The target is small ribosomal subunit protein bS18B from Mycobacterium tuberculosis.

Target sequence: MAAKSARKGPTKAKKNLLDSLGVESVDYKDTATLRVFISDRGKIRSRGVTGLTVQQQRQVAQAIKNAREMALLPYPGQDRQRRAALCP

Starting binder sequence: SENENEEEDEERRNKKFLLYEDALYKVEDIFDKNGFDELYDRLFDIMVDGGSIDYFVSILEEALEKGKDDKELREIVYEAIRELKNN

Predicted structure:
């Protein structure tokens, strides 16, 4: 079982990370801010780490998706171009 | 103001988001171990878009087929599917 980056600094879950950054919302073009909410593997951090409300987490998740679609953030893993057809 | 319907819709979207988010976190490590980044990305997209549970489950079933040799993956994914279908 591989150890994750789950070092869980005990100082993280006490404060909403958006409030800590002093921003009301996250623009998908602001990848520096989005990376605060993304793990080293490019996956959104859990709400236990981010301290976000569900609505804020949804907003950040949308921004991350938008940034990936615009090639501003990588997809998880190495094969960003291996996305299967997202056809309806 | 009088956004009672929107508040109820928002609660439903939040509940659905939480269900998908929980499922994503359940499968995150085992999908990573099996190299299922594309399937993970598709689940993430459905979570963000609020797509149908049937669609989300179909992706989980695809993971079951691809990873049928991994018993841990099967247990985790069956659990995730069960939780989605019970809500």
């Amino acid at each position: 079982m591989a150890a994750k980056s789950a070092r869980k600094g005990p100082t993280k879950a006490k404060k909403n990370l958006l409030d800590s950054l002093g921003v009301e919302s996250v623009d998908y073009k602001d990848t520096a801010t989005l990376r605060v909410f993304i793990s080293d593997r490019g996956k959104i951090r859990s709400r236990g780490v981010t301290g976000l409300t569900v609505q804020q987490q949804r907003q950040v998740a949308q921004a991350i998706k938008n940034a990936r679609e615009m090639a501003l953030l990588p997809y998880p893993g190495q094969d960003r171009q291996r996305r299967a057809a997202l056809c309806p | 103001s009088e956004n009672e319907n929107e508040e109820e819709d928002e609660e439903r979207r939040n509940k659905k988001f939480l269900l998908y988010e929980d499922a994503l976190y359940k499968v995150e490590d085992i999908f990573d171990k099996n190299g299922f980044d594309e399937l993970y990305d598709r689940l993430f997209d459905i979570m963000v878009d609020g797509g149908s549970i049937d669609y989300f489950v179909s992706i989980l079933e695809e993971a079951l087929e691809k990873g049928k040799d991994d018993k841990e993956l099967r247990e985790i994914v069956y659990e995730a599917i069960r939780e989605l279908k019970n809500n």

Every structure and outcome here reflects a computed prediction of the interface, and none is a laboratory measurement.

## Mutant 1: N14L/Y25N/E28D/I30V

In the starting binder, N14 lies against target V54 and hydrogen-bonds to R58, Y25 hydrogen-bonds to the target backbone at R45 and S46, and E28 touches target K43. I30, also on helix 1, has no stable partner.

Predicted affinity is essentially unchanged, and the starting design remains the current lead. L14 rests on target V54 and Q55, N25 only grazes S46, and D28 forms salt bridges with target R41 and K43. New charge pairs may offset the lost hydrogen bonds.

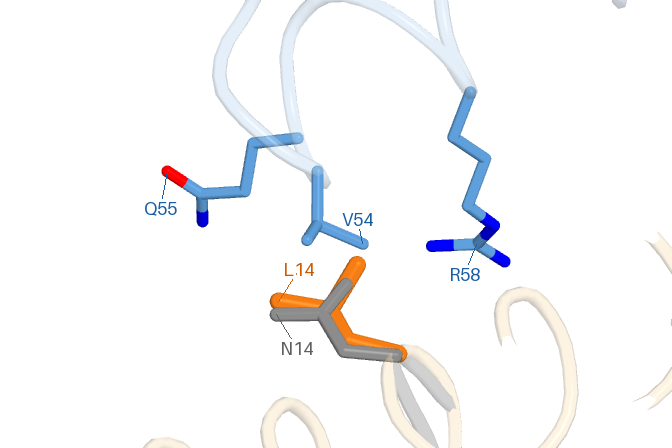
N14L beside target V54, Q55 and R58, with the old side chain in gray, the new one in orange and target residues in blue. Only one of the repeated predictions is pictured each time, with dashes for its possible hydrogen bonds; the text goes by what most predictions agree on, which may be fewer bonds.

## Mutant 2: E38D

E38D shortens an acidic residue on binder helix 2 that makes no lasting target contact.

The calculation disfavors this mutant. D38 also lacks a partner, while binder Y25 loses its hold on target R45 and S46. Mutant 1 gives up the same hydrogen bonds at no net cost, so the contacts do not clearly explain the result.

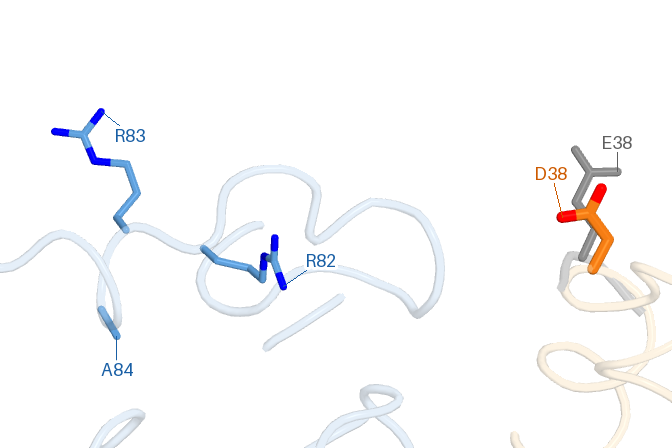
E38D with target R82, R83 and A84.

## Mutant 3: E21L

Binder E21, on helix 1, lies against target R47 and hydrogen-bonds to Q57. E21L makes it nonpolar.

The mutant is neither favored nor disfavored, and the edit is not kept. L21 touches target Q57, and binder D32 and Y40 gain contacts with target R80 and P76, respectively, while Y25 loses its hydrogen bonds to the target backbone. Position 21 apparently does not require a charge.

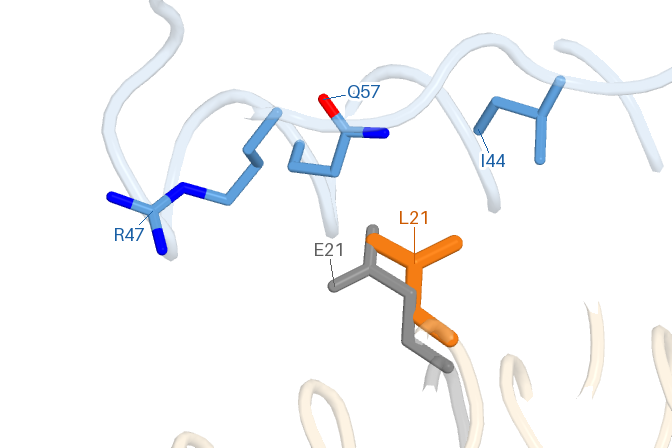
E21L with target I44, R47 and Q57.

## Mutant 4: E28S

E28S puts a small, neutral residue where a helix 1 glutamate rests against target K43.

Predicted affinity is lower. The binder adopts a different pose, with S28 just reaching target R58. Since aspartate is tolerated here within mutant 1, an acid at position 28 may help orient the helix toward target R41 and K43.

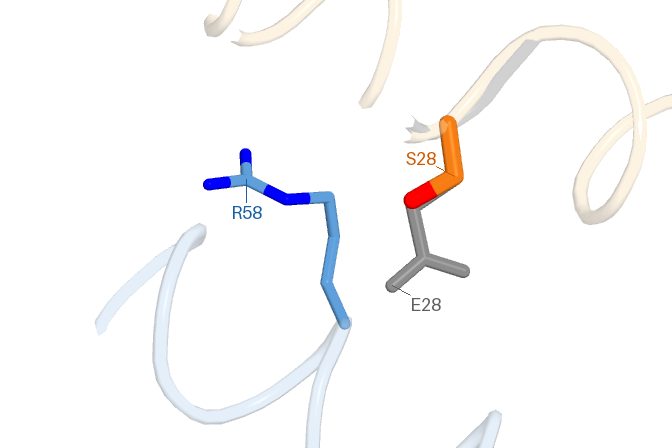
E28S near target R58, with the old binder superposed on the new pose.

## Mutant 5: Y40F

Binder Y40, on helix 2, leans on target K43. Y40F removes only its hydroxyl.

The edit is disfavored by the calculation. F40 has no persistent target contact, and binder F17 and E21 lose interactions with target A61 and Q57, respectively, although new salt bridges appear elsewhere. The hydroxyl may help seat the ring beside the charged lysine.

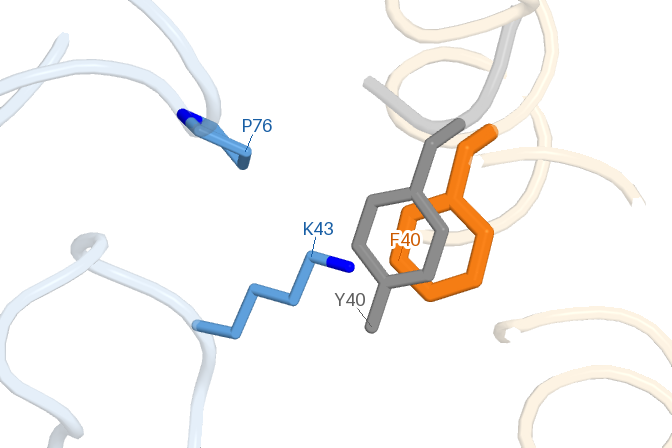
Y40F with target K43 and P76.

## Mutant 6: R13E/L18E/E21F/Y25N

These edits all lie on binder helix 1. R13 grazes target R58, L18 covers target R47 and V54, E21 contacts target R47 and Q57, and Y25 hydrogen-bonds to the target backbone at R45 and S46.

Predicted affinity is higher, and this mutant becomes the current lead. E18 forms a salt bridge with target R47 while still touching V54, and F21 spreads across target I44, S46, R47 and Q57. E13 and N25 make only marginal contact, and binder D37 gains a salt bridge to target K43. The broad aromatic contact and better charge matching are plausible causes, but no edit is isolated.

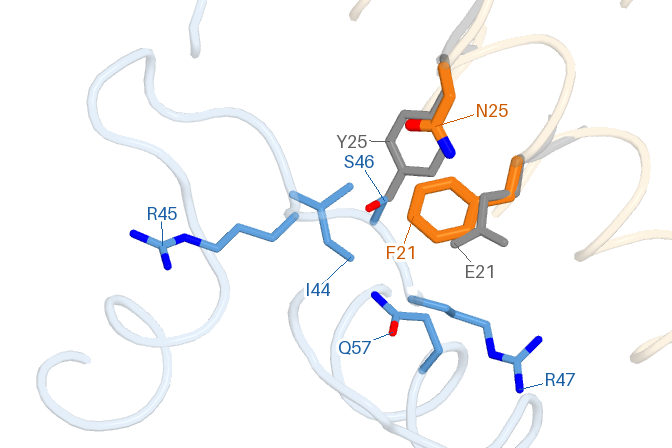
E21F/Y25N with target I44, R45, S46, R47 and Q57.

## Mutant 7: K26M

K26M removes a positive charge from a helix 1 position with no regular target partner.

Relative to the current lead, the mutant is disfavored. M26 stays out of the interface, but other contacts shift: binder F17 trades target A61 for V54, F21 trades target R47 for R45, and binder E28 replaces D32 in pairing with target R41. The cost may be indirect, through altered seating of the helix.

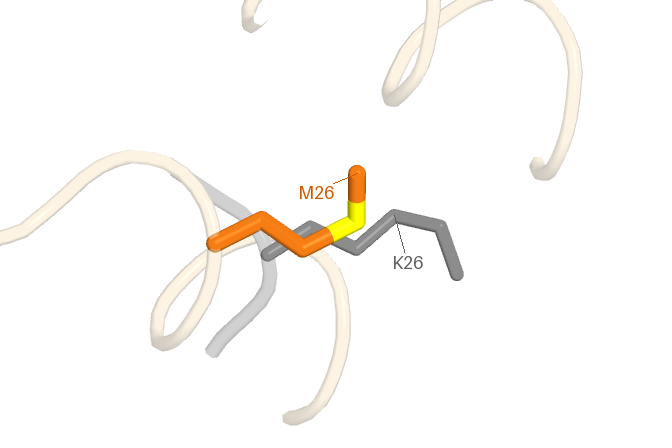
K26M, with no target residue near enough to show.

## Mutant 8: E10S

In the current lead, binder E10 on helix 1 only brushes target Q55 and R58. E10S makes it small and neutral.

Predicted affinity stays about level, so E10 is retained. S10 brushes target R58, and binder E28 gains a salt bridge with target R41. The charge at position 10 appears dispensable in this background.

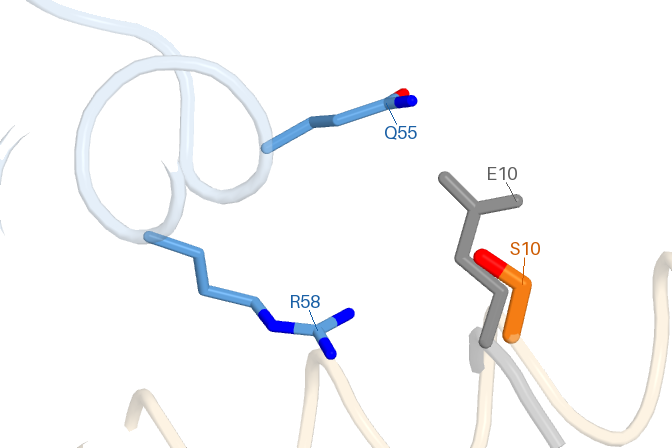
E10S with target Q55 and R58.

## Mutant 9: F17H

Binder F17 extends from helix 1 onto Q57, R58 and A61 of a target helix. F17H substitutes a smaller, more polar ring.

The result is lower predicted affinity. H17 hydrogen-bonds to target Q57 and touches R58 but no longer reaches A61, and binder D32 and D37 lose salt bridges to target R41 and K43. The new hydrogen bond probably cannot replace the nonpolar coverage of phenylalanine.

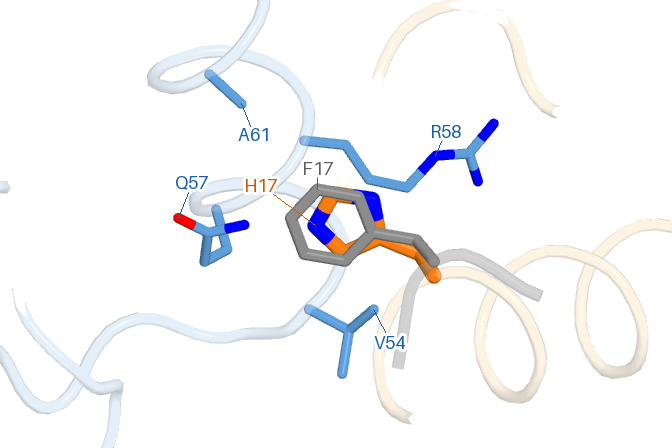
F17H with target V54, Q57, R58 and A61.

## Mutant 10: F21D

F21D places a short acid where the binder's ring spans target I44, S46, R47 and Q57.

The calculation disfavors the exchange. D21 keeps only the contact with target R47, and new interactions of binder N25 and E38 with target S46 and R82 do not compensate. Given that leucine matches glutamate in mutant 3, this site seems to reward broad surface coverage more than negative charge, despite the nearby arginines.

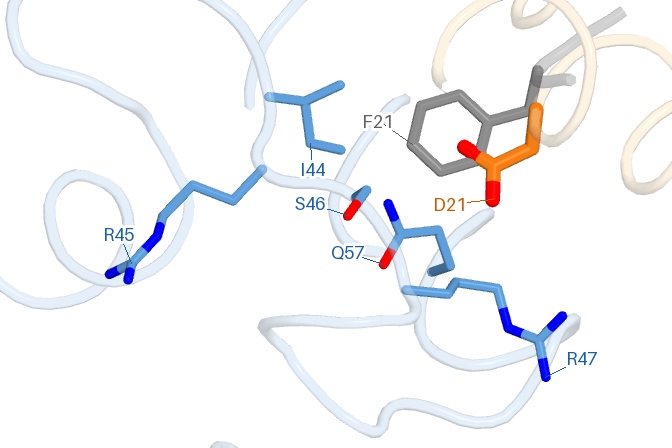
F21D with target I44, R45, S46, R47 and Q57.

## Mutant 11: E10L

E10L introduces a hydrophobic side chain where the binder's glutamate lightly touches target Q55 and R58.

Predicted affinity is much lower. L10 makes the same faint contacts, and binder E13 gains a salt bridge with target R58, so the contacts do not account for the drop. Because serine is tolerated, an exposed nonpolar group is a likelier cause than the lost charge.

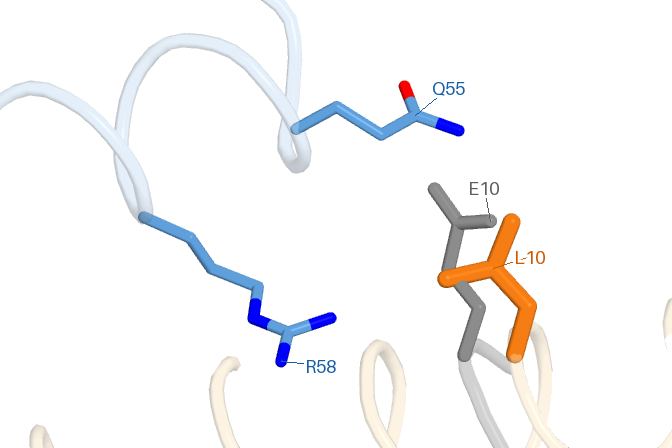
E10L with target Q55 and R58.

## Mutant 12: D29Y

Binder D29, on helix 1, sits just within reach of target R41. D29Y replaces it with a bulky aromatic residue.

This mutant is strongly disfavored, and the calculation cannot place the binder reliably. Added bulk or lost negative charge near target R41 could be responsible, but there are no dependable contacts to check either idea against.

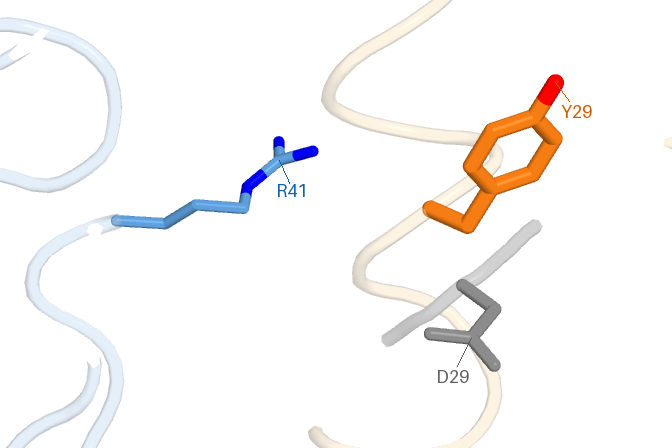
D29Y with target R41.

## Mutant 13: N14L/K16M/K66R/N86A

Binder N14 touches target V54 and hydrogen-bonds to R58. Binder K16, K66 and N86, on helices 1, 3 and 4, have no sustained target contact.

Predicted affinity is slightly higher, and all four edits pass into the current lead. L14 lies on target V54 and Q55, binder E13 gains a salt bridge with target R58, and the other edited residues remain off the interface. Leucine may suit the nonpolar V54, but N14L also occurs in the neutral mutant 1 and cannot take sole credit.

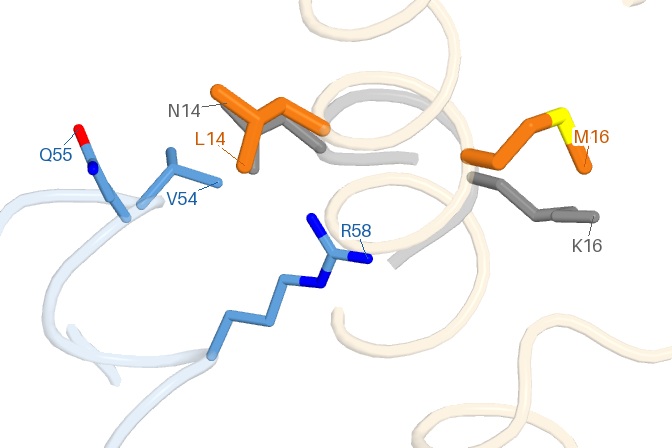
N14L/K16M with target V54, Q55 and R58.

## Mutant 14: F17Q/N25Y/D32W/F44N

Binder F17 covers target Q57, R58 and A61, N25 touches target S46, and D32 forms salt bridges with target R41 and K43. On binder helix 2, F44 sits among target I44, A61, I64 and K65.

The calculation heavily disfavors the combination and yields no trustworthy pose. Making both phenylalanines polar probably strips much of the nonpolar center from the interface, although the lost acid or the added bulk may also contribute.

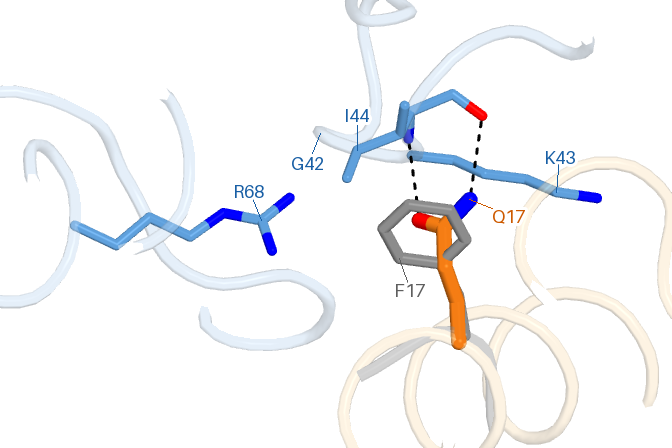
F17Q with target G42, K43, I44 and R68, the old binder overlaid on the new pose.

## Mutant 15: F56Y

F56Y adds a hydroxyl to a ring on binder helix 3 that does not consistently touch the target.

There is little change in predicted affinity, and the current lead stands. Y56 likewise lacks a partner, while binder Y40 picks up target P76. The modest edit is probably tolerated because it lies outside the interface.

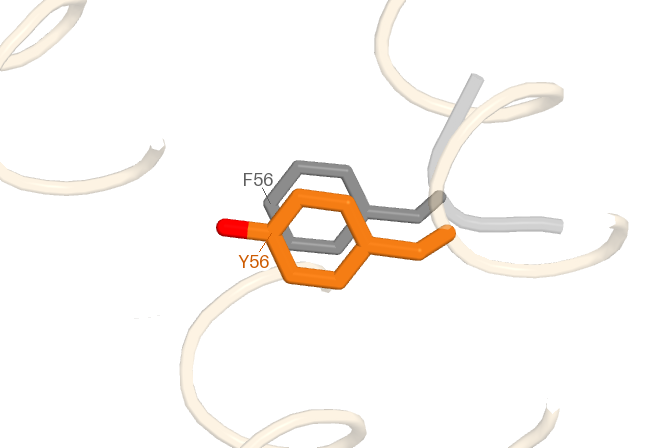
F56Y, with no target residue close enough to appear.

## Mutant 16: D9R

D9R reverses a charge early in binder helix 1, where the aspartate has no stable target contact.

The calculation favors this mutant, making it the current lead. R9 does not engage the target either, and the only added contact is between binder L14 and target R58. The contacts explain little, though arginine might steady the helix by easing repulsion within its very acidic stretch.

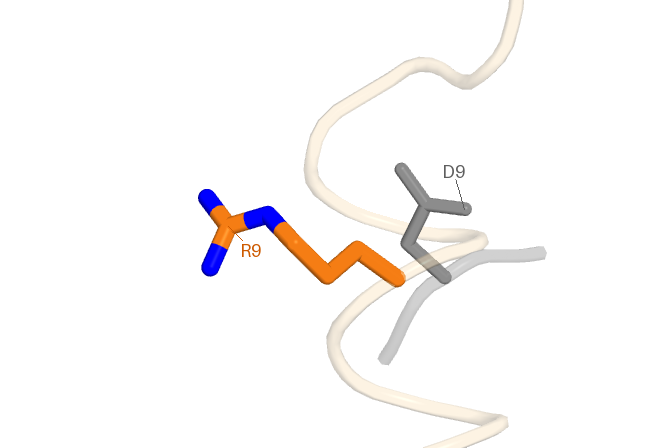
D9R, with no target residue within drawing range.

## Mutant 17: E18V/E28D/Y40K/F44K

Binder E18 pairs with target R47 and touches V54, while E28 and Y40 both rest on target K43. Binder F44 contacts target I44, A61, I64 and K65.

Predicted affinity is far lower, with no reliable placement of the binder, and the edits are dropped. The new lysines may be repelled by the basic target surface, and F44K puts a charge where nonpolar residues meet. Losing the acid at position 18 could add to the cost, but these effects cannot be separated.

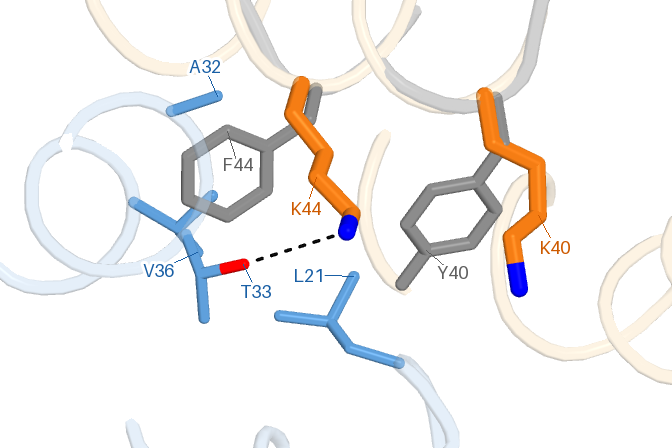
Y40K/F44K with target L21, A32, T33 and V36, the old binder superposed on the new pose.

## Final design

The best design is mutant 16, which carries D9R/R13E/N14L/K16M/L18E/E21F/Y25N/K66R/N86A, accumulated from mutants 6, 13 and 16. Its predicted affinity is far higher than that of the starting binder, and its interface is modelled with confidence.

Final binder sequence: SENENEEEREERELKMFELYFDALNKVEDIFDKNGFDELYDRLFDIMVDGGSIDYFVSILEEALERGKDDKELREIVYEAIRELKAN

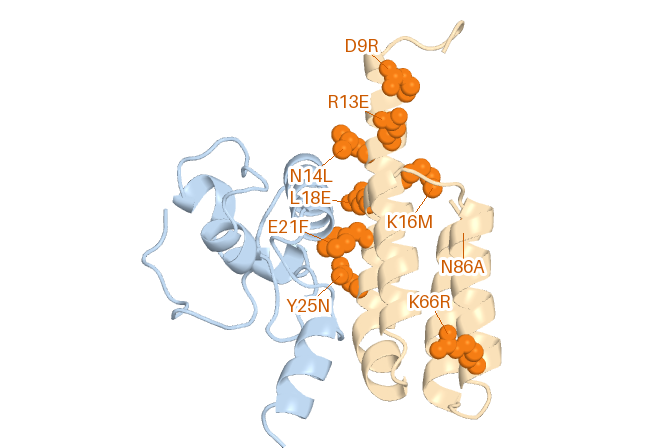
The final complex, with the target in pale blue, the binder in pale orange and side chains that differ from the start as orange spheres.

## What the predictions favor

The predictions favor an aromatic center presented by binder helices 1 and 2. F17 covers target Q57, R58 and A61, and F21 spans target I44, S46, R47 and Q57, with single edits supporting both rings. Binder F44 and V48 extend this surface around target A61 and K65, and L14 covers target V54. The evidence for F44 and L14 comes from combined edits, and that for V48 from contacts alone.

Around this center, the favored design sets acids against the target's basic residues: binder E13 with target R58, E18 with R47, D32 and D37 with R41 and K43, and D49 with K65. Beside target K43, the calculation prefers glutamate to serine at binder position 28 and tyrosine to phenylalanine at 40. Hydrogen bonds from position 25 to the target backbone appear dispensable.

The predictions argue against polar or charged replacements for the central phenylalanines, and against leucine at 10 or tyrosine at 29 on the rim. Positions outside the interface also need care, since E38D and K26M lower predicted affinity and D9R raises it, all without a stable target contact of their own.